The surface that the binder covers has two characters. One part is basic: a loop carrying the target's R46, K47 and R48. The other is greasier, with the target's L23, L44, V90 and L92 lying near its R30, D32 and K42, while its D26, G27 and T28 form a further loop at the edge. The target is an Atu4866 domain-containing protein from Actinoplanes, and the sequence below may be one domain of it. The binder is an antibody Fv made of two chains, VH and VL.

Every structure and every outcome here is computed, resting on a model's own judgment of the interface; nothing is measured. Residues are numbered sequentially along each chain, not by an antibody scheme.

Target sequence: MRFHRHVDTTDLDAAGVPVGPWLSADGTVRLDIKTDGTYVGKVLGRKRPARGTYHLEDGVLTLDDDSGLHTPVTVRGDALEMAGHRLGRVAL

Starting design: VH: QVQLVQSGAEVKKPGSSVKVSCKASGYTFTDYAINWVRQAPGQGLEWIGQIDPEDGETNYNAKFQGRVTITVDKSTTTAYMELSSLRSEDTAVYFCAGVVPPKGKGPKEYWGQGTTVTVSS VL: DIQMTQSPSSLSASVGDRVTITCKASQDITDYLAWYQQKPGKAPKFLIYYASFRAWGVPDRFSGSGSGTDFTLTISSLQPEDFATYFCQQFNEVPYTFGQGTKLEIK

Backbone model:
Amino acid sequence: MRFHRHVDTTDLDAAGVPVGPWLSADGTVRLDIKTDGTYVGKVLGRKRPARGTYHLEDGVLTLDDDSGLHTPVTVRGDALEMAGHRLGRVAL
Amino acid sequence: QVQLVQSGAEVKKPGSSVKVSCKASGYTFTDYAINWVRQAPGQGLEWIGQIDPEDGETNYNAKFQGRVTITVDKSTTTAYMELSSLRSEDTAVYFCAGVVPPKGKGPKEYWGQGTTVTVSS
Amino acid sequence: DIQMTQSPSSLSASVGDRVTITCKASQDITDYLAWYQQKPGKAPKFLIYYASFRAWGVPDRFSGSGSGTDFTLTISSLQPEDFATYFCQQFNEVPYTFGQGTKLEIK
Repeated sequence: MRFHRHVDTTDLDAAGVPVGPWLSADGTVRLDIKTDGTYVGKVLGRKRPARGTYHLEDGVLTLDDDSGLHTPVTVRGDALEMAGHRLGRVAL
Repeated sequence: QVQLVQSGAEVKKPGSSVKVSCKASGYTFTDYAINWVRQAPGQGLEWIGQIDPEDGETNYNAKFQGRVTITVDKSTTTAYMELSSLRSEDTAVYFCAGVVPPKGKGPKEYWGQGTTVTVSS
Repeated sequence: DIQMTQSPSSLSASVGDRVTITCKASQDITDYLAWYQQKPGKAPKFLIYYASFRAWGVPDRFSGSGSGTDFTLTISSLQPEDFATYFCQQFNEVPYTFGQGTKLEIK
């Protein structure tokens, strides 16, 4: 007996990490959370992206920027809250 | 109001250089990138490069690498694009552009009025 | 470099028509695609970014869709002021290349 394996990993992973692209309602703040433990954050019109790793500890997701900044991320249903921005999931 | 105002038209000989200015006003100049785009007569759009005005870091289209220099002057909120070793195929309208999100409205891209550069013998 | 190919190269349509323009990327760009409108003698106008989001002041008759390599711009009810050339642009990686353009003419 073989399992019919069909896995779409563009949503939450098994550890509760909100992988995939997220965008503010006006489309200016973007966060791409990747399965490899990295993220990329962008503000439309800025050249410099934010980059780094993330960690999940005691249910709190934290973005650890390559600059040394640490930004907490709150998962609220189908939304993220980060640095005063509310982000929705981008349909790909 | 956000505004990008470019320097006037230029007529140049092959082998010379041109430096186009782009004066920005109405927003925090160092917050947003400036992009340069050109359009030859009757042709499509071609991305030349961009600059981050905060630290002066640039990206160039490899087609122009070695001939283009993009710079900023923070004190005058002005970006510059210099193209050297001009050829007739560099005849085009040159645009600067930037995206500035208005508060509470979503993003708007602002374009300079364009600078016509004509390269002829 | 990522090549962007638009179809058709030109089309004619009547006021009130539904118009569809397509753009194909030579490699996966996810949703890093913008659409521009350009009228003769004018700078381009930003219409759509991230494949489907309208820029400030763009009428809701303009919509974009797609991800990966295949993208579509739709004008749901063509107006006389929509006569223009339309360009897609990828901004996934430098250089941020444009499509060759689609000239929309009104019958």

In the starting design, VH sits over the basic loop. Its D52 and E54 form salt bridges with the target's R48, its E57 pairs with the target's K47, and its V99 rests against the target's L44 and G45. VL covers the remainder: its D31 pairs with the target's R30, its Y32 hydrogen-bonds to the target's R30, D32 and K42, and its Y49, Y50 and F53 lie over the target's L23, G27 and L44 region. This design is the first baseline, and each round changes the baseline of the moment.

## Round 1: VH position 106, G to E

The change is G to E at position 106 of VH, in CDR-H3. The glycine has no side chain and makes only slight contact with the target's D26. The change is predicted to be harmful, and the baseline stays. The model finds no placement of E106 that it trusts, so there are no new contacts to read. A likely reason is size: a long side chain now has to fit where there was none.

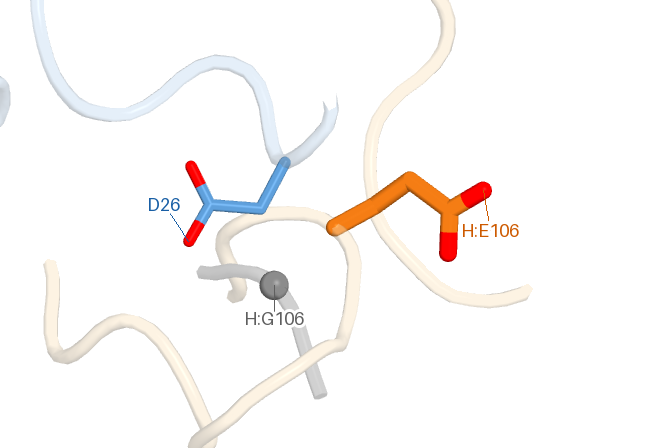
VH G to E at position 106, near the target's D26, with the old side chain in gray, the new one in orange and the target's residue in blue. Throughout, dashed lines are the polar contacts of just the one model drawn; the text counts only contacts that most of the models share.

## Round 2: VH positions 33 and 106, A to S and G to R

Two changes come together in VH: A to S at position 33, in CDR-H1, and G to R at position 106. A33 shares a backbone hydrogen bond with the target's G45 and lies against the target's K47; G106 only grazes the target's D26. The pair is strongly disfavored by the calculation, and the baseline is kept. Neither new residue is placed with confidence. Arginine, like glutamate before it, puts bulk at position 106, which may contribute, but the share of each change cannot be separated.

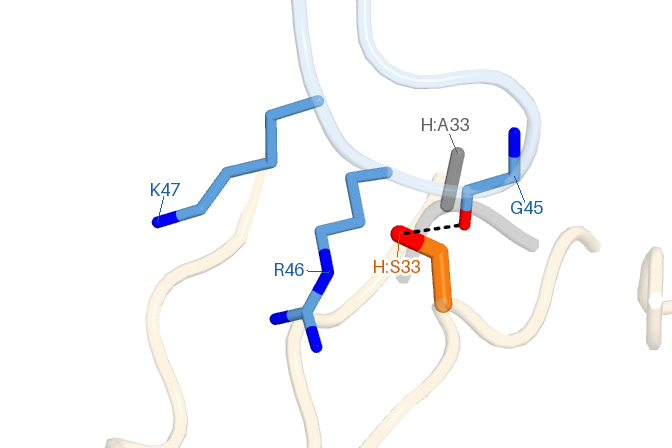
VH A to S at position 33, with the target's G45, R46 and K47.

## Round 3: VH position 32, Y to H

Here Y becomes H at position 32 of VH, in CDR-H1. The tyrosine lies against the target's G45 and R46. The calculation disfavors the histidine, and the baseline does not move. H32 keeps only a light touch on the target's G45, and the binder shifts as a whole. VH A33 now meets the target's R46 instead of K47, VH Q50 also leaves K47, and VH D52 loses its salt bridge with the target's R48. VL F53 gains contact with the target's V90. The smaller ring probably covers the loop less well.

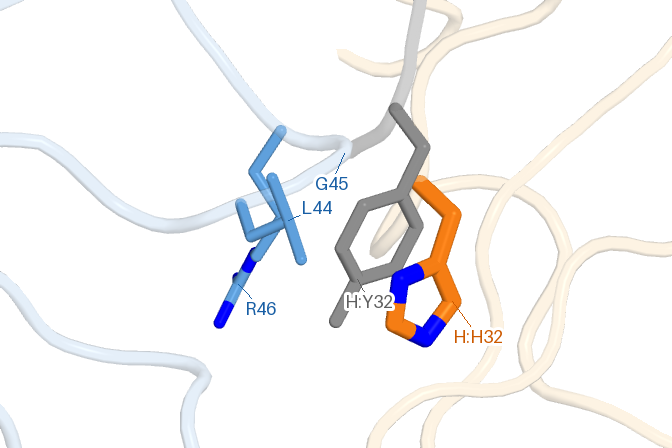
VH Y to H at position 32, with the target's L44, G45 and R46.

## Round 4: VH position 55 and VL position 31, D to E and D to W

This round pairs D to E at position 55 of VH, in CDR-H2, with D to W at position 31 of VL, in CDR-L1. VH D55 has little contact with the target's R48. VL D31 forms a salt bridge with the target's R30 and also lies against its L92. Together the changes are predicted to diminish binding greatly, so the baseline stands. Neither new side chain has a placement worth trusting. The tryptophan carries no charge to offer the target's R30, a plausible part of the loss, though the round does not isolate it.

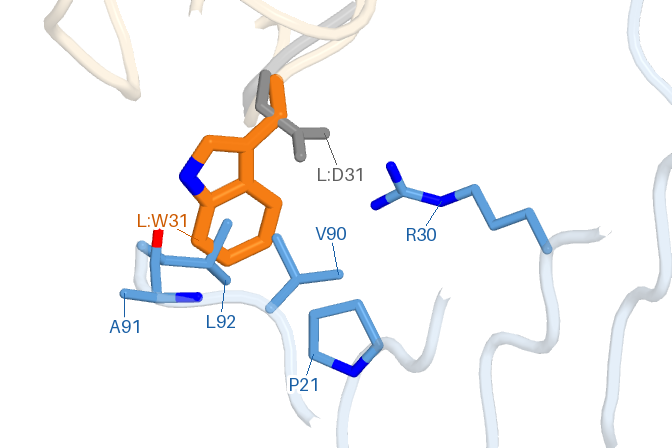
VL D to W at position 31, laid onto the earlier design's pose, with the target's P21, R30, V90, A91 and L92.

## Round 5: VL positions 31 and 53, D to V and F to V

Both changes are in VL: D to V at position 31, and F to V at position 53, in CDR-L2. D31 holds its salt bridge with the target's R30 and its contact with L92, while F53 covers the target's L23 and G27. The calculation rates this pair far below the baseline, which carries on. Again no reliable placement emerges for either residue. Valine removes a negative charge at one position and an aromatic ring at the other; both losses may matter, and they cannot be told apart.

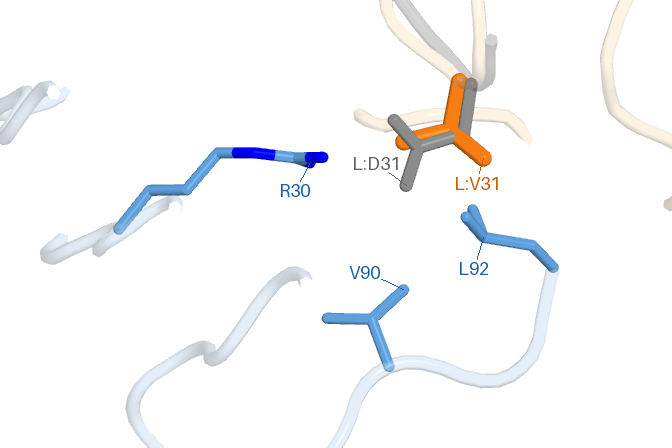
VL D to V at position 31, laid onto the earlier design's pose, with the target's R30, V90 and L92.

## Round 6: VH positions 58 and 99, T to A and V to I

VH takes two changes: T to A at position 58, in CDR-H2, and V to I at position 99, in CDR-H3. T58 makes slight contact with the target's K47, and V99 lies against the target's L44 and G45. The pair is predicted to boost binding by a wide margin and becomes the new baseline. A58 and I99 keep the contacts of the residues they replace. Around them, VL F53 gains the target's V90, and VL Y49 moves its hydrogen bond from the backbone of the target's D26 to that of G27. VH E57 loses its salt bridge with K47, and VH P107 loses T28. These mixed contacts do not explain so large a gain. Isoleucine's extra bulk against L44 may help, but the credit stays with the pair.

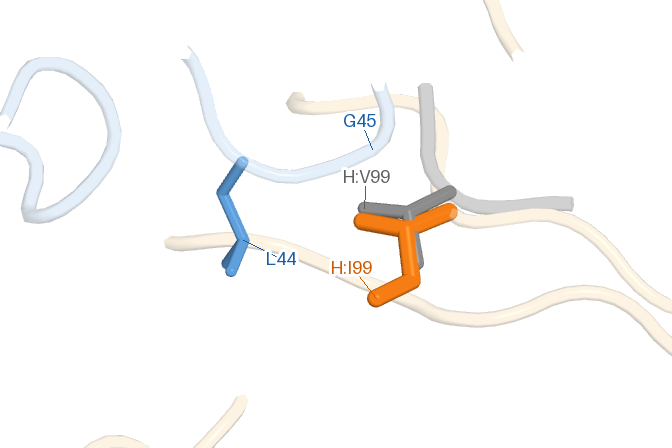
VH V to I at position 99, with the target's L44 and G45.

## Round 7: VH position 57, E to D

The change is E to D at position 57 of VH, in CDR-H2. In the current baseline this glutamate has only weak contact with the target's K47 and R48. The aspartate is favored by the calculation, and the design carrying it becomes the baseline. D57 forms a salt bridge with the target's K47. Both residues are acids, so the likely difference is length: the shorter one appears to pair better here.

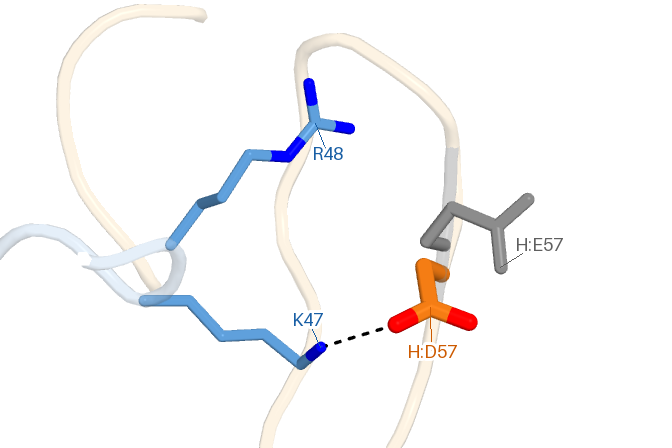
VH E to D at position 57, with the target's K47 and R48.

## Round 8: VH position 101 and VL position 53, P to K and F to P

P becomes K at position 101 of VH, in CDR-H3, and F becomes P at position 53 of VL. VH P101 lies against the target's T28, and VL F53 against its L23 and V90. The combination is predicted to be very harmful, and the baseline is unchanged. K101 keeps T28 and adds a salt bridge with the target's D26, yet P53 hardly reaches L23. Contacts also go elsewhere: VH Y32 with the target's R46, and VL Y50 with its L44. The new salt bridge evidently does not make up for the rest, and losing the aromatic ring is one likely cost.

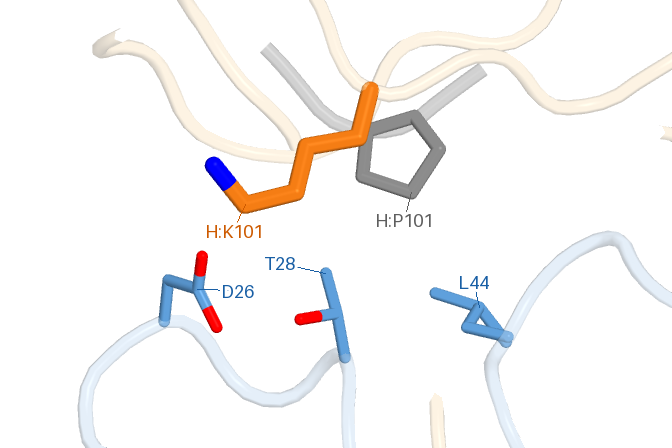
VH P to K at position 101, with the target's D26, T28 and L44.

## Round 9: VL position 31, D to Y

This round changes D to Y at position 31 of VL, alone. The aspartate pairs with the target's R30 and touches its L92. Binding is predicted to diminish sharply, and the baseline stays in place. Y31 lies against the target's V90 instead. VL Y32 loses its hydrogen bond to the target's D32, and VL Y50 leaves R30 for G27. An uncharged tyrosine cannot replace the salt bridge with R30, which is the likeliest reason.

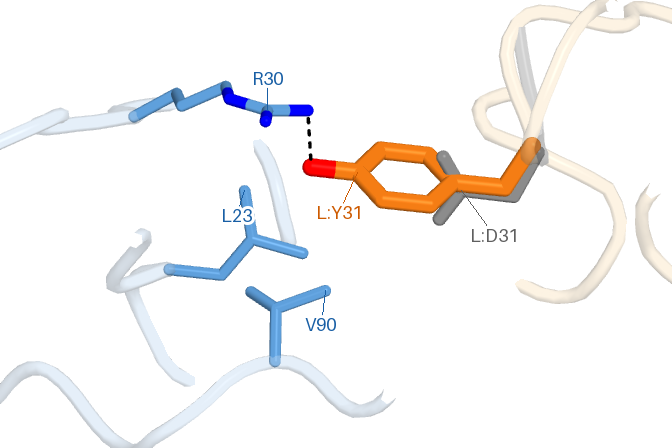
VL D to Y at position 31, with the old binder laid onto the new pose and the target's L23, R30 and V90.

## Round 10: VH positions 32 and 52, Y to W and D to F

Two aromatic residues enter VH: W for Y at position 32, and F for D at position 52, in CDR-H2. Y32 lies against the target's G45 and R46, and D52 against its K47. The calculation strongly disfavors the pair, so the baseline holds. W32 keeps both of the old contacts, F52 touches R46 and K47, and VH D55 gains a salt bridge with K47. However, the VH D31 backbone loses its hydrogen bond to the target's R46, and VH A33 and Q50 come away from K47. Removing an acid from beside a basic loop may weigh here, though the two changes remain entangled.

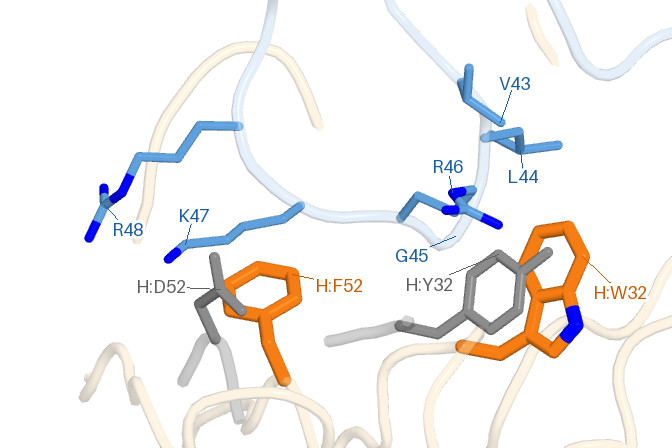
VH Y to W at position 32 and D to F at position 52, with the target's V43, L44, G45, R46, K47 and R48.

## Round 11: VH position 59, N to E

N becomes E at position 59 of VH, in CDR-H2, where the asparagine lies against the target's K47. The change is predicted to be harmless, with no real difference either way, and the baseline is retained. E59 stays against K47 but forms no salt bridge in the model, which may be why the added charge brings no gain.

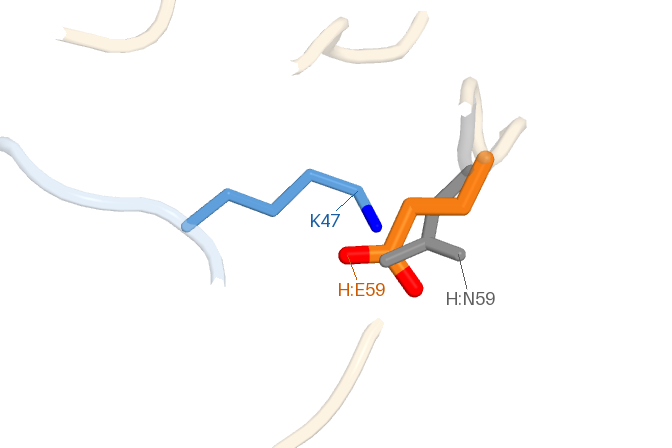
VH N to E at position 59, with the target's K47.

## Round 12: VH positions 31 and 59, D to I and N to R

In VH, D becomes I at position 31, in CDR-H1, and N becomes R at position 59. The backbone of D31 hydrogen-bonds to the target's R46, and N59 lies against its K47. The pair is predicted to be severely harmful, and the baseline remains. I31 now has little contact with R46. R59 still touches K47 but sets one positive charge close to another, a likely penalty. Across the interface, VL Y50 loses the target's L44 and VL F53 loses its V90. How the damage divides between the two changes is unknown.

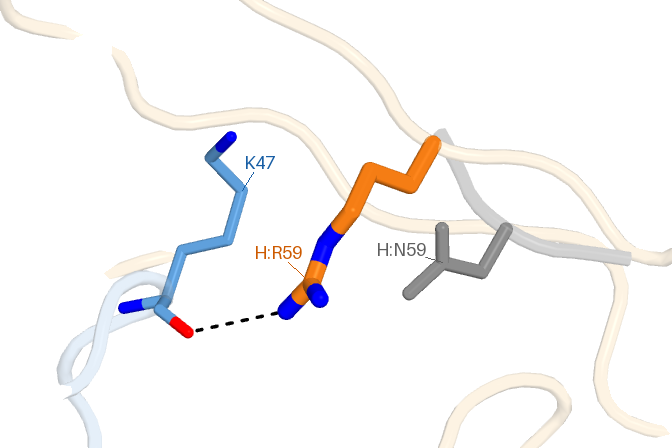
VH N to R at position 59, with the target's K47.

## Round 13: VL positions 32 and 53, Y to D and F to Y

VL changes from Y to D at position 32, in CDR-L1, and from F to Y at position 53. Y32 hydrogen-bonds to the target's R30, D32 and K42 and lies against R30 and K42; F53 covers L23 and V90. Binding is predicted to fall steeply, and the baseline is not replaced. D32 of VL has no lasting contact with the target. Y53 keeps L23 and reaches D26 and G27, but not V90. VL D31 also loses L92. The shorter, non-aromatic aspartate probably cannot do the work of Y32, although position 53 changes too.

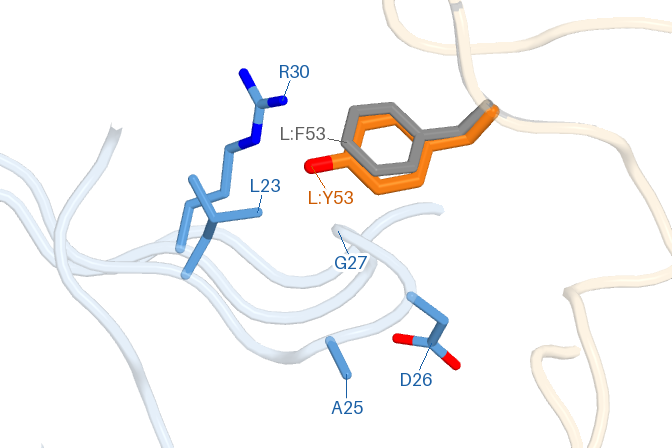
VL F to Y at position 53, with the old binder laid onto the new pose and the target's L23, A25, D26, G27 and R30.

## Round 14: VH position 99 and VL position 50, I to E and Y to E

A glutamate enters each chain: I to E at position 99 of VH, and Y to E at position 50 of VL, in CDR-L2. VH I99 lies against the target's L44 and G45, and VL Y50 against its L23, R30 and L44. The calculation places this design far below the baseline, which continues. Neither glutamate is positioned with confidence. Charged side chains suit leucines poorly, a likely reason that applies to both positions and so singles out neither.

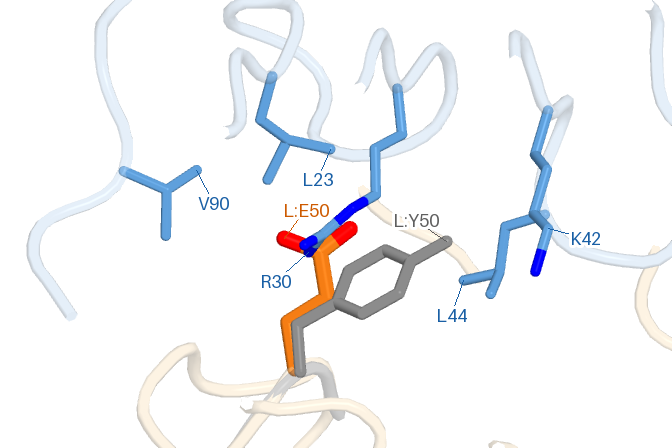
VL Y to E at position 50, laid onto the earlier design's pose, with the target's L23, R30, K42, L44 and V90.

## Round 15: VL position 53, F to L

F to L at position 53 of VL is tried alone. The phenylalanine lies against the target's L23 and V90. Leucine is predicted to be harmful, and the baseline keeps its F53. L53 still meets L23 but no longer V90. Both residues are greasy, so the smaller, non-aromatic side chain probably just covers less.

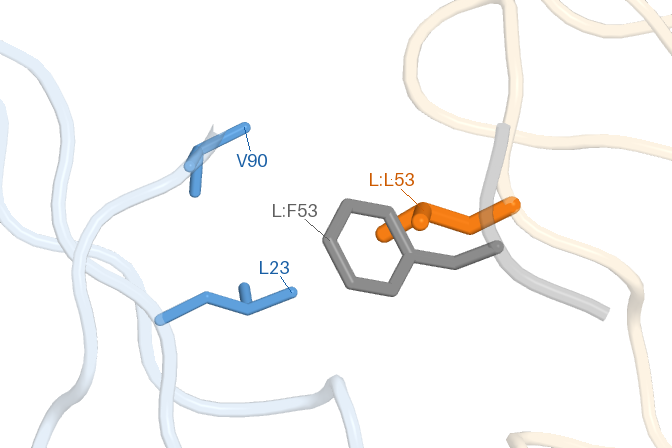
VL F to L at position 53, with the target's L23 and V90.

## Round 16: VH position 51 and VL position 49, I to S and Y to H

The changes are I to S at position 51 of VH, in CDR-H2, and Y to H at position 49 of VL, a framework residue. VH I51 has slight contact with the target's K47. VL Y49 hydrogen-bonds to the backbone of the target's G27 and lies against G27 and L44. Together they are predicted to diminish binding greatly, leaving the baseline as it is. S51 contacts K47 as slightly as before. H49 keeps G27 and L44 but not the hydrogen bond, a plausible part of the loss. The VH D31 backbone also loses its bond to the target's R46, and VL F53 exchanges V90 for G27. The two changes are not separated.

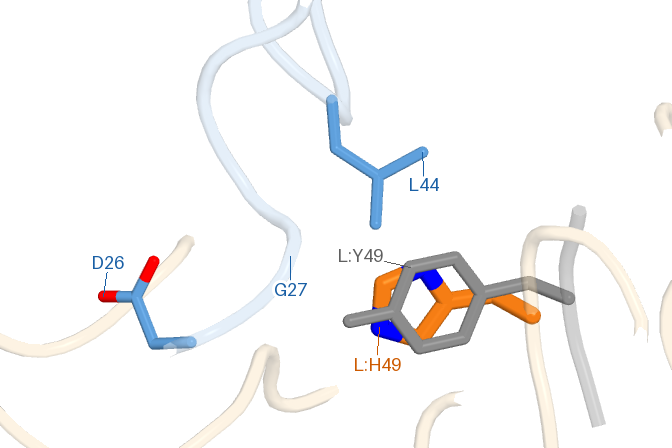
VL Y to H at position 49, with the target's D26, G27 and L44.

## Round 17: VH position 107 and VL position 31, P to Y and D to N

P becomes Y at position 107 of VH, in CDR-H3, and D becomes N at position 31 of VL. VH P107 lies against the target's L44; VL D31 has its salt bridge with R30 and its contact with L92. The pair is heavily disfavored by the calculation, and the baseline persists. The model is unsure where either new residue goes. Asparagine is close to aspartate in size but lacks its charge, so the lost pairing with R30 may contribute, alongside whatever the bulkier Y107 does.

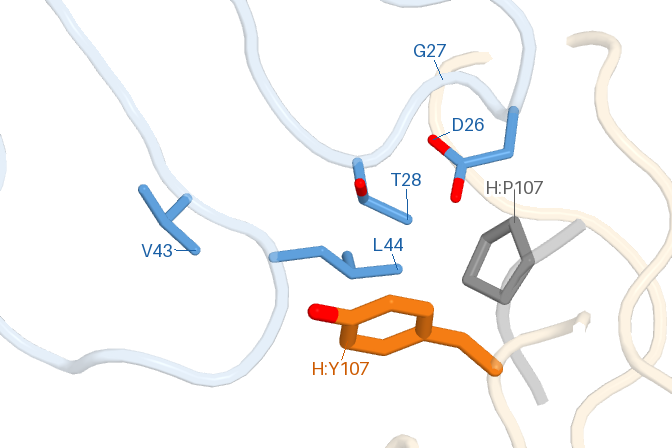
VH P to Y at position 107, with the target's D26, G27, T28, V43 and L44.

## Round 18: VL position 32, Y to H

Y to H at position 32 of VL is made alone. The tyrosine hydrogen-bonds to the target's R30, D32 and K42 and lies against R30 and K42. The change is predicted to be harmful, and the baseline stays. H32 retains only faint contact with R30 and K42, and its neighbors move: VL D31 loses the target's L92 and VL Y50 its L23. The smaller histidine likely fills the tyrosine's place poorly.

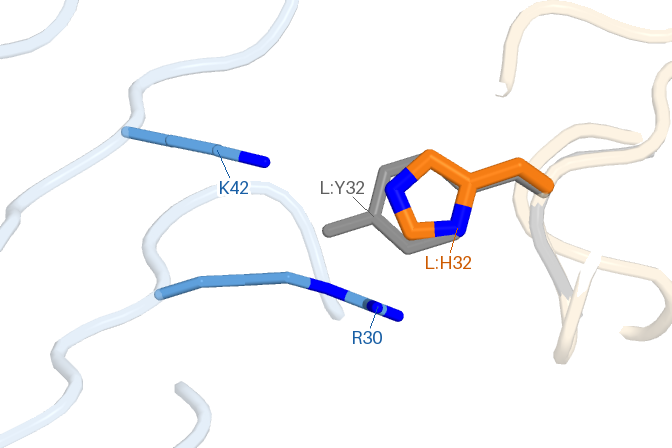
VL Y to H at position 32, with the old binder laid onto the new pose and the target's R30 and K42.

## The best design and what the target wants

The overall best is the design set in round 7. It differs from the start only in VH, by E to D at position 57, T to A at 58 and V to I at 99, and it is predicted to bind far better than the start.

Final design: VH: QVQLVQSGAEVKKPGSSVKVSCKASGYTFTDYAINWVRQAPGQGLEWIGQIDPEDGDANYNAKFQGRVTITVDKSTTTAYMELSSLRSEDTAVYFCAGIVPPKGKGPKEYWGQGTTVTVSS VL: DIQMTQSPSSLSASVGDRVTITCKASQDITDYLAWYQQKPGKAPKFLIYYASFRAWGVPDRFSGSGSGTDFTLTISSLQPEDFATYFCQQFNEVPYTFGQGTKLEIK

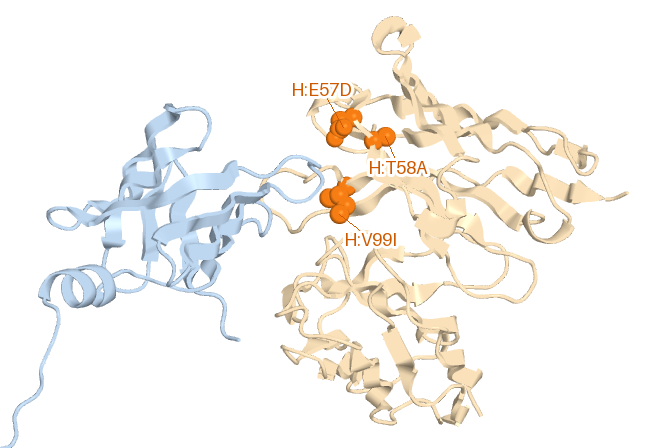
The whole final complex, with the target in pale blue, the binder in pale orange and the side chains that differ from the start as orange spheres.

The predictions favor a binder that answers each part of this surface in kind. Against the target's basic loop, they favor acids in VH. D57, paired with the target's K47, is the clearest case, because it is tested alone and beats the longer glutamate. D55 pairs with the target's R48 in the final model, and D52 lies against K47, but both are replaced only alongside other changes. At VH position 59 an acid brings nothing over asparagine, so added negative charge is no guarantee; an arginine there appears only in a poor pair. VH Y32 is worth keeping: histidine alone is disfavored, and tryptophan fares badly in company with another change.

Over the target's L44 and G45, a greasy residue at VH position 99 seems right. Isoleucine arrives in a strongly favored pair and glutamate in a strongly disfavored one, so its own share is uncertain. VH G106 is best left small.

In VL, D31 is the firmest requirement. Tyrosine alone is strongly disfavored, and tryptophan, valine and asparagine all appear in failing pairs; none of the four can offer the negative charge that meets the target's R30. VL Y32, which reaches the target's R30, D32 and K42, calls for a tyrosine, since histidine alone costs binding in the model. VL F53 calls for a phenylalanine over the target's L23 and V90: leucine alone is worse, and valine, proline and tyrosine do no better in their pairs. VL Y49 and Y50 look valuable by their contacts, but are tested only in combination.

What the predictions advise against is removing the acid facing R30, shrinking the aromatic residues of VL, adding bulk at VH position 106, and, less certainly, setting charge against the target's leucines or a positive side chain beside its K47.